A tryptophan on a strand of the target, a bacterial PEGA domain-containing protein, marked one end of the site covered by a 91-residue minibinder. All structures and outcomes described here were computed, and none was measured.

Target sequence: MSQIWSLMAKKSLLITAAGAMLFLSGCAGSTQFGAAKISSDPEGAEVVNLRDNSHLGTTPVNVSFAGDAGTSEFMTIQLRKQGYIDKITTFWVNKRHKTALEADDNAIDISVTLEKTGNN

Starting binder: DLRERVEERLKEFQEEFEERLKEIAEEGDEEARKLRREFIEMFEDFLRIFNRFMEEEDYEKALELLLHTRREFREMFEEQFVLAREARRNQ

Computed backbone of the complex, before any changes:
Amino acid sequence: MSQIWSLMAKKSLLITAAGAMLFLSGCAGSTQFGAAKISSDPEGAEVVNLRDNSHLGTTPVNVSFAGDAGTSEFMTIQLRKQGYIDKITTFWVNKRHKTALEADDNAIDISVTLEKTGNN
Amino acid sequence: DLRERVEERLKEFQEEFEERLKEIAEEGDEEARKLRREFIEMFEDFLRIFNRFMEEEDYEKALELLLHTRREFREMFEEQFVLAREARRNQ
Repeated sequence: MSQIWSLMAKKSLLITAAGAMLFLSGCAGSTQFGAAKISSDPEGAEVVNLRDNSHLGTTPVNVSFAGDAGTSEFMTIQLRKQGYIDKITTFWVNKRHKTALEADDNAIDISVTLEKTGNN
Repeated sequence: DLRERVEERLKEFQEEFEERLKEIAEEGDEEARKLRREFIEMFEDFLRIFNRFMEEEDYEKALELLLHTRREFREMFEEQFVLAREARRNQ
């Protein structure tokens, strides 16, 4: 029990130290960040990442990415709201910001208009 | 008949995709290779999701996905490959 905890703590410390070194150096080197703010009209749609069926949250929701500088993330999502037709949208997010905070401050806006189902 | 329309659109997209990748490969530089990898990853993800909709016989969602993905591919190809190549030629 304690040995497993100690190993997990060492792993966590190494991950934290690597992240802290990236921030402390003020240079991500090859790592950069991108972000998108997903919104809908009406609000309150569930957002599903169709790549892996994970749930990203309810609109408005922010998503962020880290990876090699200058590379892009291609997103395929579905918005679901009761009483509305499910809507698919796709978009690119370029990872070009040196920090996650800067990326979030400059997130691209993805706005989706939902259409009501035929109320039958 | 919607199934047939979706399958025809898929064939058209696949042919366009392969043609554009060949154009990118002819440049051979590091930026072209990066873009090619990103497009291949996009297309593989697209096919996986597309095939899931087709297996579920949800041809409307399969078509919706295809049309959105094809448009985004064309825009990215124009912005990242075509315009960049033209800028280099105009130096």

Helices 2 and 3 of the binder lay across the target's strands. Binder F39, M42, E72 and M76 surrounded that tryptophan, W92, while binder F53, K61, E64 and L65 gathered around target I88. Binder D45 and I49 reached a target loop carrying L50 and R51.

Trial 1 introduced E38→H + D45→E in helix 2. E38 had rested against target T71 and S72, hydrogen-bonding to the S72 backbone, and D45 had formed a salt bridge with target R51. The variant was predicted to be a far weaker binder than the starting design. Both new residues preserved those interactions, and H38 also reached target W92, so the contacts did not explain the loss.

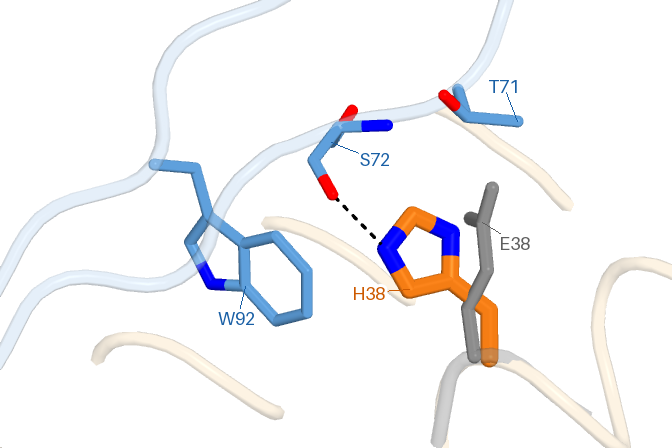
E38→H beside target T71, S72 and W92 (blue), with the old side chain gray, the new one orange and the old binder overlaid on the new pose. Here and below, any dashes link polar atoms that lie close in one sampled model; the description keeps to bonds found in a majority of the models.

Trial 2 made M76→Y in helix 3, where methionine had lain against target W92. The mutation strengthened predicted binding and was carried forward. Tyrosine kept the W92 contact and added a hydrogen bond to target S72, probably suiting a spot where an aromatic surface adjoins polar groups.

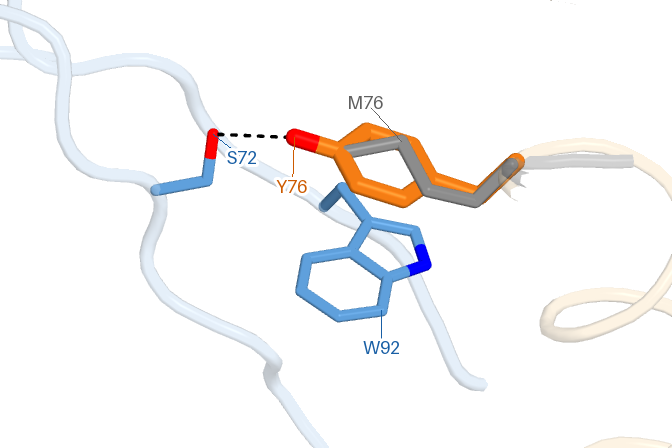
M76→Y with target S72 and W92, the old binder overlaid on the new pose.

Trial 3 combined E18→I + I40→V, in helices 1 and 2, at positions without lasting target contact. The computed effect was inconsequential, and the pair was not retained. Neither replacement engaged the target, which likely explained the indifference.

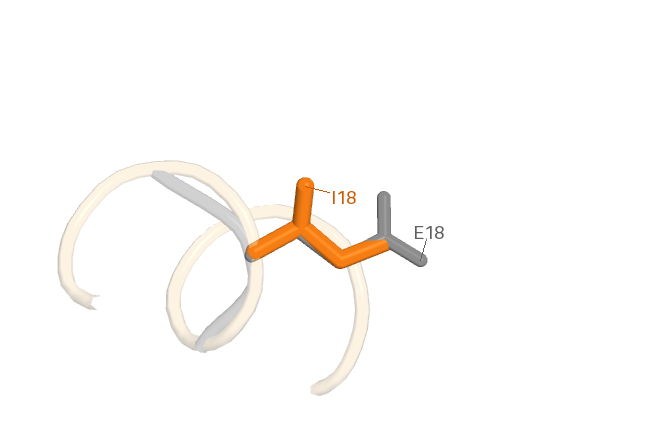
E18→I, the old binder overlaid on the new pose, with no target residue nearby.

Trial 4 applied D45→R to the helix 2 partner of target R51. Predicted affinity decreased sharply relative to the running best. R45 gained a salt bridge to target E73 and a hydrogen bond to the target F74 backbone, but sat against R51. Replacing attraction with repulsion there probably outweighed both gains.

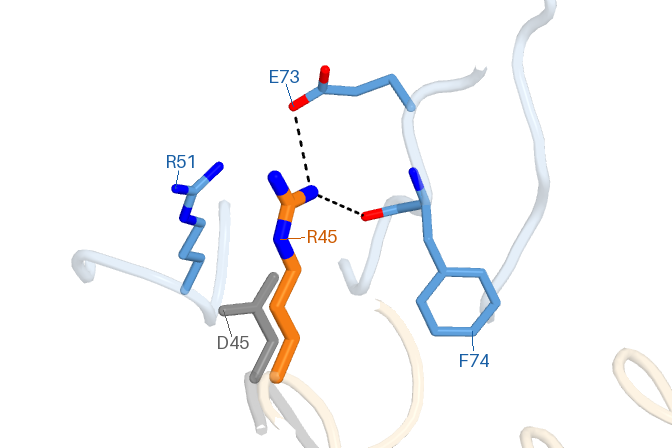
D45→R with target R51, E73 and F74.

Trial 5 made K61→L + E64→S in helix 3. Both original residues had touched target I88, and they had hydrogen-bonded to the target backbone at D86 and I88, respectively. The variant was modelled as the weaker binder. L61 still met I88 and S64 only grazed it. Losing both backbone bonds was a plausible cause, although the mutations were not separated.

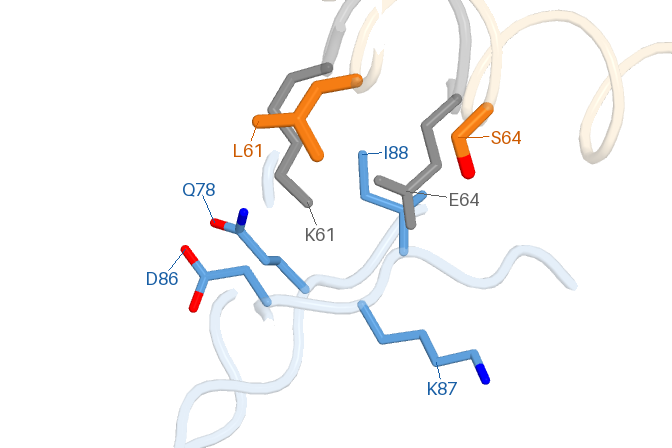
K61→L + E64→S with target Q78, D86, K87 and I88.

Trial 6 introduced K34→R + H68→S. K34, in helix 2, had hydrogen-bonded to the backbone of target G70. H68, in helix 3, had bonded to the backbone of target I88 and, through its own backbone, to target T90. The pair strengthened predicted binding and joined Y76 in the running best. R34 leaned on target T71, while S68 exchanged the I88 bond for a second bond to T90. A small hydroxyl side chain may have fitted well against this strand, but either mutation could have supplied the gain.

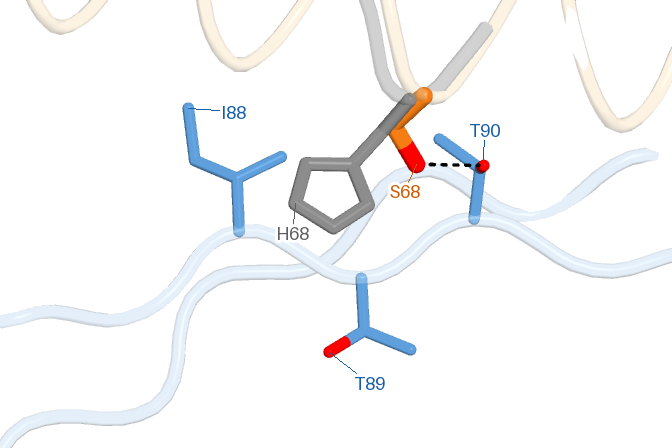
H68→S with target I88, T89 and T90.

Trial 7 altered two residues touching target W92 with F39→Y + Y76→F. In the running best, Y76 also hydrogen-bonded to target S72 and N94. The computed effect was strongly detrimental. Y39 lost steady contact, and F76 touched S72 and W92 without either bond. The missing hydroxyl at 76 and the added one at 39 may both have contributed, and contacts also shifted elsewhere.

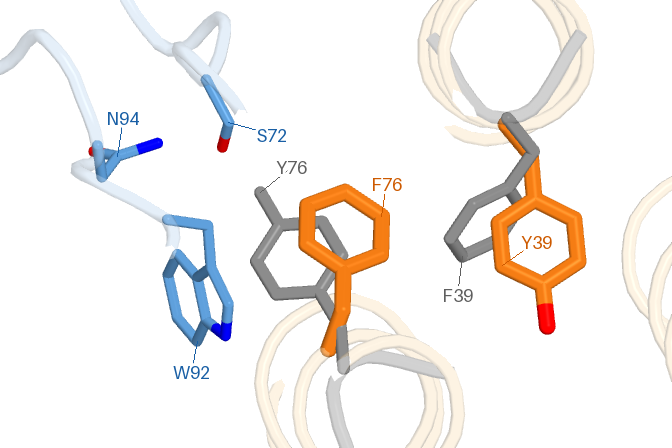
F39→Y + Y76→F with target S72, W92 and N94.

Trial 8 made E38→D + M42→D in helix 2, where E38 had met target T71 and S72, and M42 had covered target F74 and W92. Predicted affinity decreased relative to the running best. The shorter D38 only brushed T71, while D42 stayed against both rings and hydrogen-bonded to W92. Lost reach at 38 or the cost of burying a charge at 42 could have been responsible.

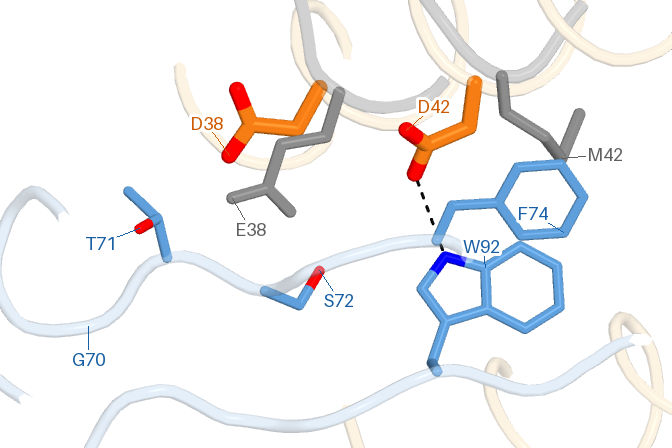
E38→D + M42→D with target T71, S72, F74 and W92.

Trial 9 tested Y76→L alone, replacing the tyrosine that linked target S72, W92 and N94. The variant was predicted to be much the weaker binder. Leucine still touched W92 but could form neither hydrogen bond, suggesting that these polar links mattered in this background.

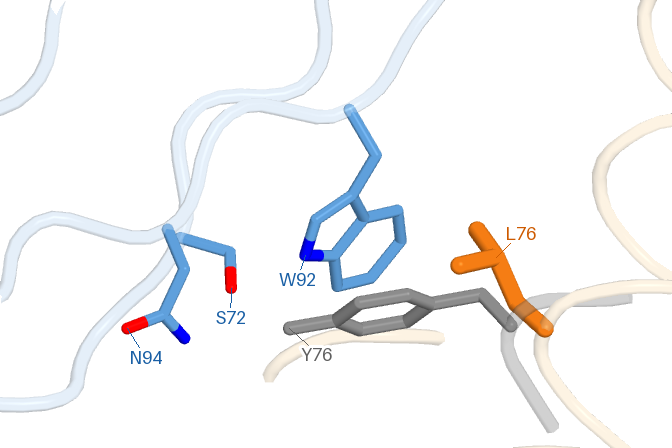
Y76→L with target S72, W92 and N94.

Trial 10 combined I49→T + F73→Y. I49, in helix 2, had nestled against target L50, R51 and T76, whereas F73, in helix 3, had no persistent target contact. The pair greatly weakened predicted binding. The binder adopted a different pose in which neither new residue engaged the target. Loss of a hydrophobic anchor at 49 was one possible reason, though Y73 could have contributed.

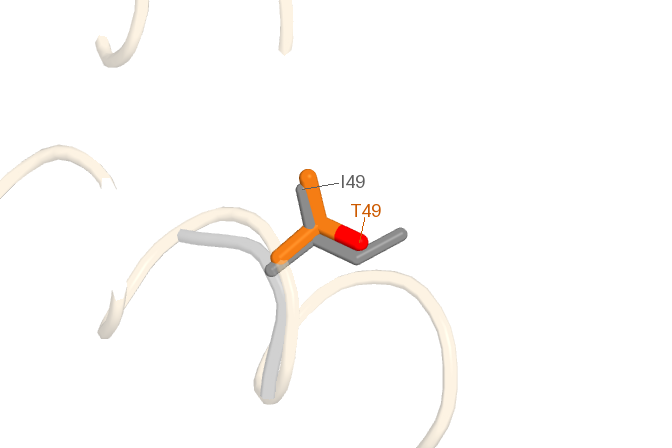
I49→T, the old binder overlaid on the new pose, with no target residue nearby.

Trial 11 made F39→Y + R52→N in helix 2. F39 had contacted target W92, and R52 had skimmed target L50 and N53. The computed effect was detrimental. Y39 remained on W92, but N52 was out of contact and binder Y76 lost its bond to target N94. A small disturbance around the tryptophan may have mattered, but could not be assigned to either mutation.

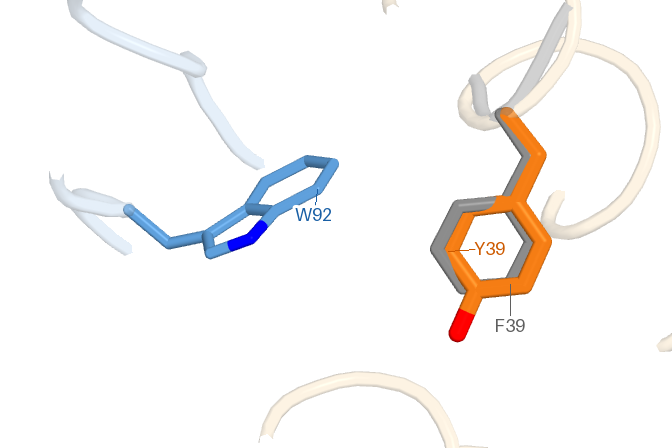
F39→Y with target W92, the old binder overlaid on the new pose.

Trial 12 introduced M42→W + F53→V in helix 2. M42 had lain on target F74 and W92, and F53 on target L50 and I88. Predicted affinity fell far below that of the running best. The variant could not be placed reliably, so its contacts were unknown. Crowding at 42 and a cavity at 53 remained conjectures.

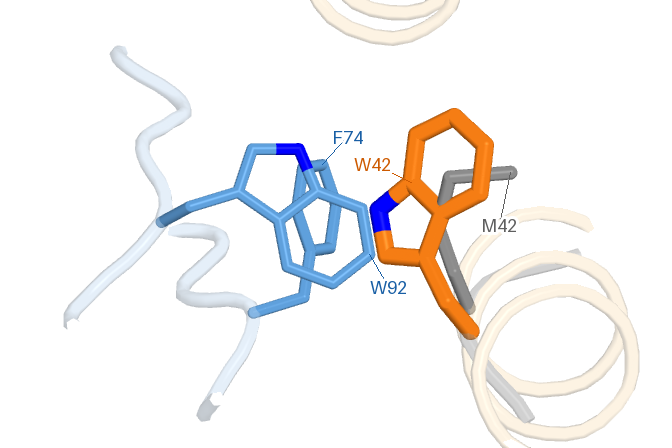
M42→W with target F74 and W92, the variant overlaid on the earlier pose.

Trial 13 made E38→V + D45→E, replacing the residues that had held target T71 and S72 and paired with target R51. The variant was modelled as neither stronger nor weaker, and was not kept. V38 touched target W92 instead, and E45 maintained the salt bridge. New nonpolar contact may have offset the lost bond to the S72 backbone.

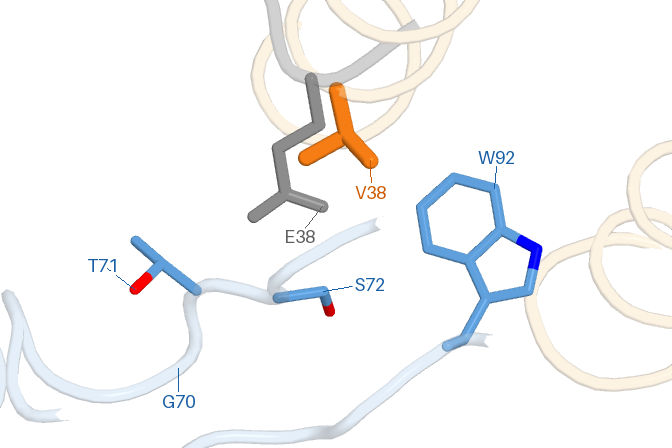
E38→V with target G70, T71, S72 and W92.

Trial 14 combined F39→L + E64→L. F39 had touched target W92, while E64 had formed a salt bridge with target K87 and lain against target I88, bonding to its backbone. The pair greatly weakened predicted binding. L39 still met W92, but L64 disengaged, and binder K61 and Y76 each lost a hydrogen bond. The thinner polar network probably contributed, although losing the ring at 39 may also have mattered.

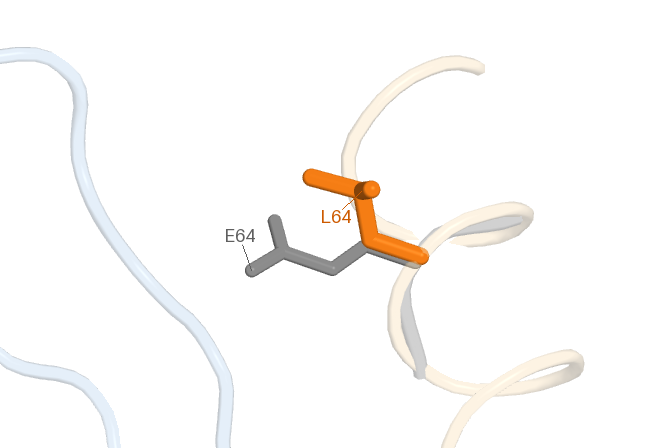
E64→L, the old binder overlaid on the new pose, with no target residue nearby.

Trial 15 applied I49→D alone to the residue seated on target L50, R51 and T76. The computed effect was strongly detrimental. The pose changed and D49 made no lasting contact. Together with the threonine variant, this suggested that the patch needed a nonpolar side chain despite the nearby arginine.

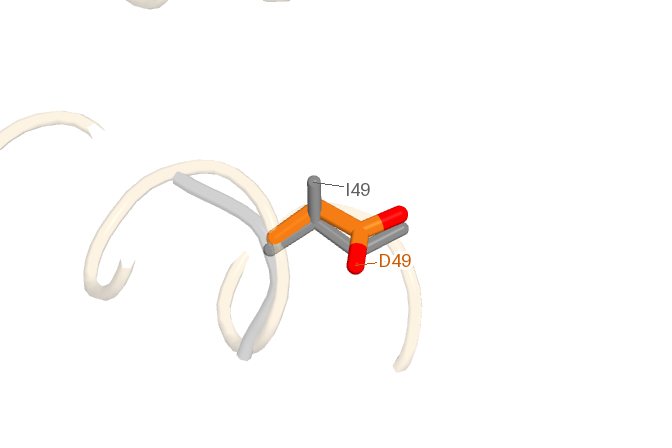
I49→D, the old binder overlaid on the new pose, with no target residue nearby.

Trial 16 made M42→S, shortening the side chain over target F74 and W92. Predicted affinity roughly matched that of the running best, which stayed in place. S42 touched only F74 and binder Y76 lost its bond to target N94, but binder F73 now met both target rings, perhaps compensating for the methionine.

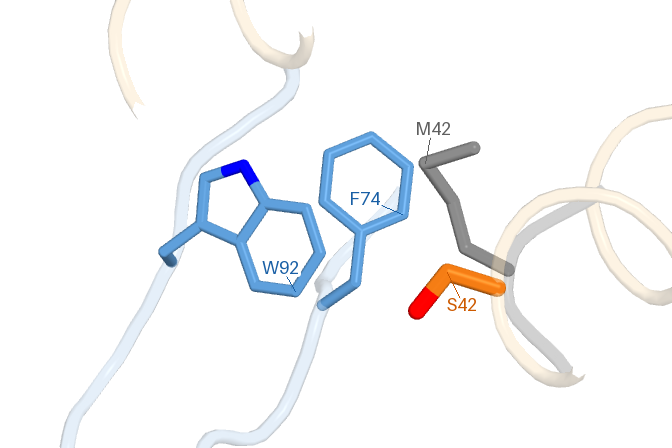
M42→S with target F74 and W92.

Trial 17 introduced R34→N + F73→Y. In the running best, R34 rested on target T71 and F73 had no steady target partner. The variant was predicted to be the weaker binder. Neither new residue held the target, so the loss may have reflected the missing T71 contact or an indirect effect of the tyrosine.

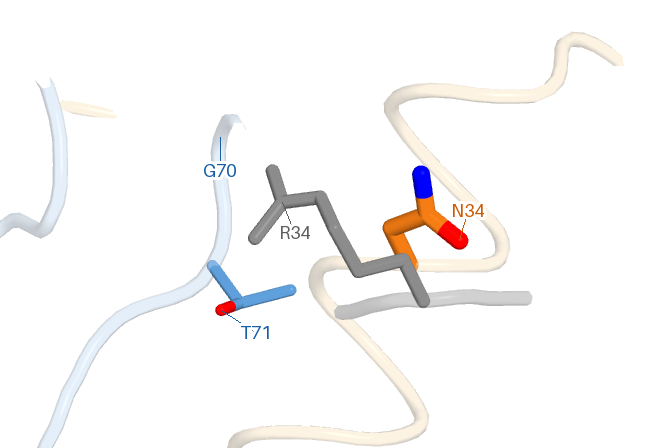
R34→N with target G70 and T71.

Trial 18 made E72→S + Y76→L in helix 3. E72 had lain across target F74, T90 and F91, while Y76 had touched target W92 and bonded to target S72 and N94. The pair strengthened predicted binding and was retained. Binder S72 hydrogen-bonded to both the side chain and backbone of target T90 and, through its own backbone, to W92. L76 stayed against W92, binder S68 gained a bond to the T90 backbone, and binder Q80 took over the link to N94. Because Y76→L alone had been strongly unfavorable in the same background, E72→S made the difference, possibly by letting the helix settle closer to the strand.

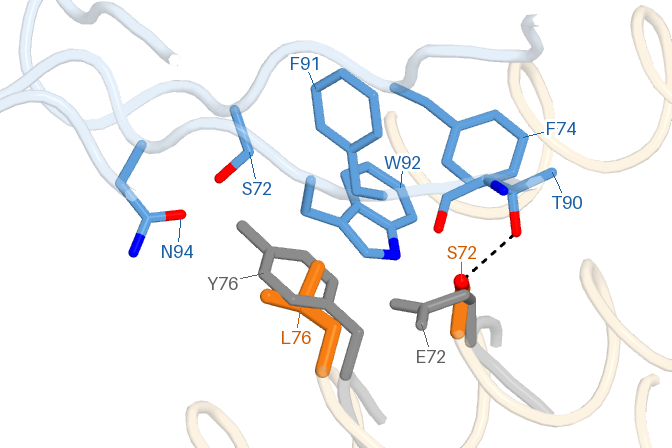
E72→S + Y76→L with target S72, F74, T90, F91, W92 and N94.

The best design overall carried K34→R + H68→S + E72→S + M76→L. It was predicted to bind far better than the starting design, with a confidently modelled interface.

Final binder: DLRERVEERLKEFQEEFEERLKEIAEEGDEEARRLRREFIEMFEDFLRIFNRFMEEEDYEKALELLLSTRRSFRELFEEQFVLAREARRNQ

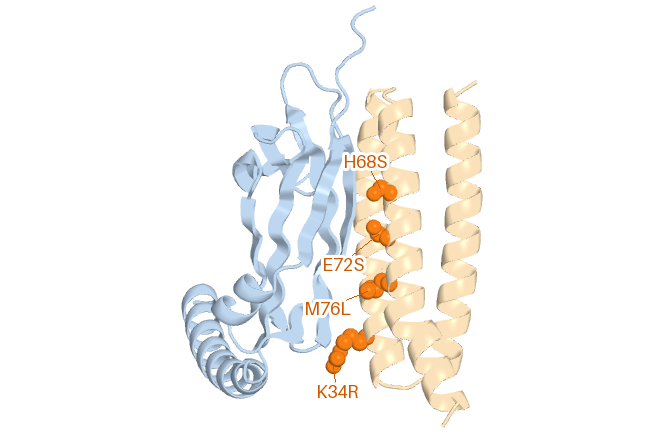
The final complex, with the target pale blue, the binder pale orange and the side chains that differ from the start as orange spheres.

The predictions favored small hydroxyl side chains at binder positions 68 and 72, hydrogen-bonded to target T90. Around target W92 they favored phenylalanine at binder 39 and a context-dependent choice at 76: tyrosine when 72 was glutamate, with leucine serving once 72 was serine and binder Q80 reached target S72 and N94. Binder 42 accepted methionine or serine. The preferred interface also kept hydrophobic I49 and F53 against target L50, an acid at 45 opposite target R51, K61 and E64 along target D86 to I88, and R34 and E38 toward target T71.

The clearest things to avoid were a positive charge at binder 45, an acid at 49, and leucine at 76 alongside E72. Tyrosine at 39 or 73, aspartate or tryptophan at 42, threonine at 49, and removal of the charges at 61 and 64 were also disfavored in the predictions, although each was tested only together with another mutation.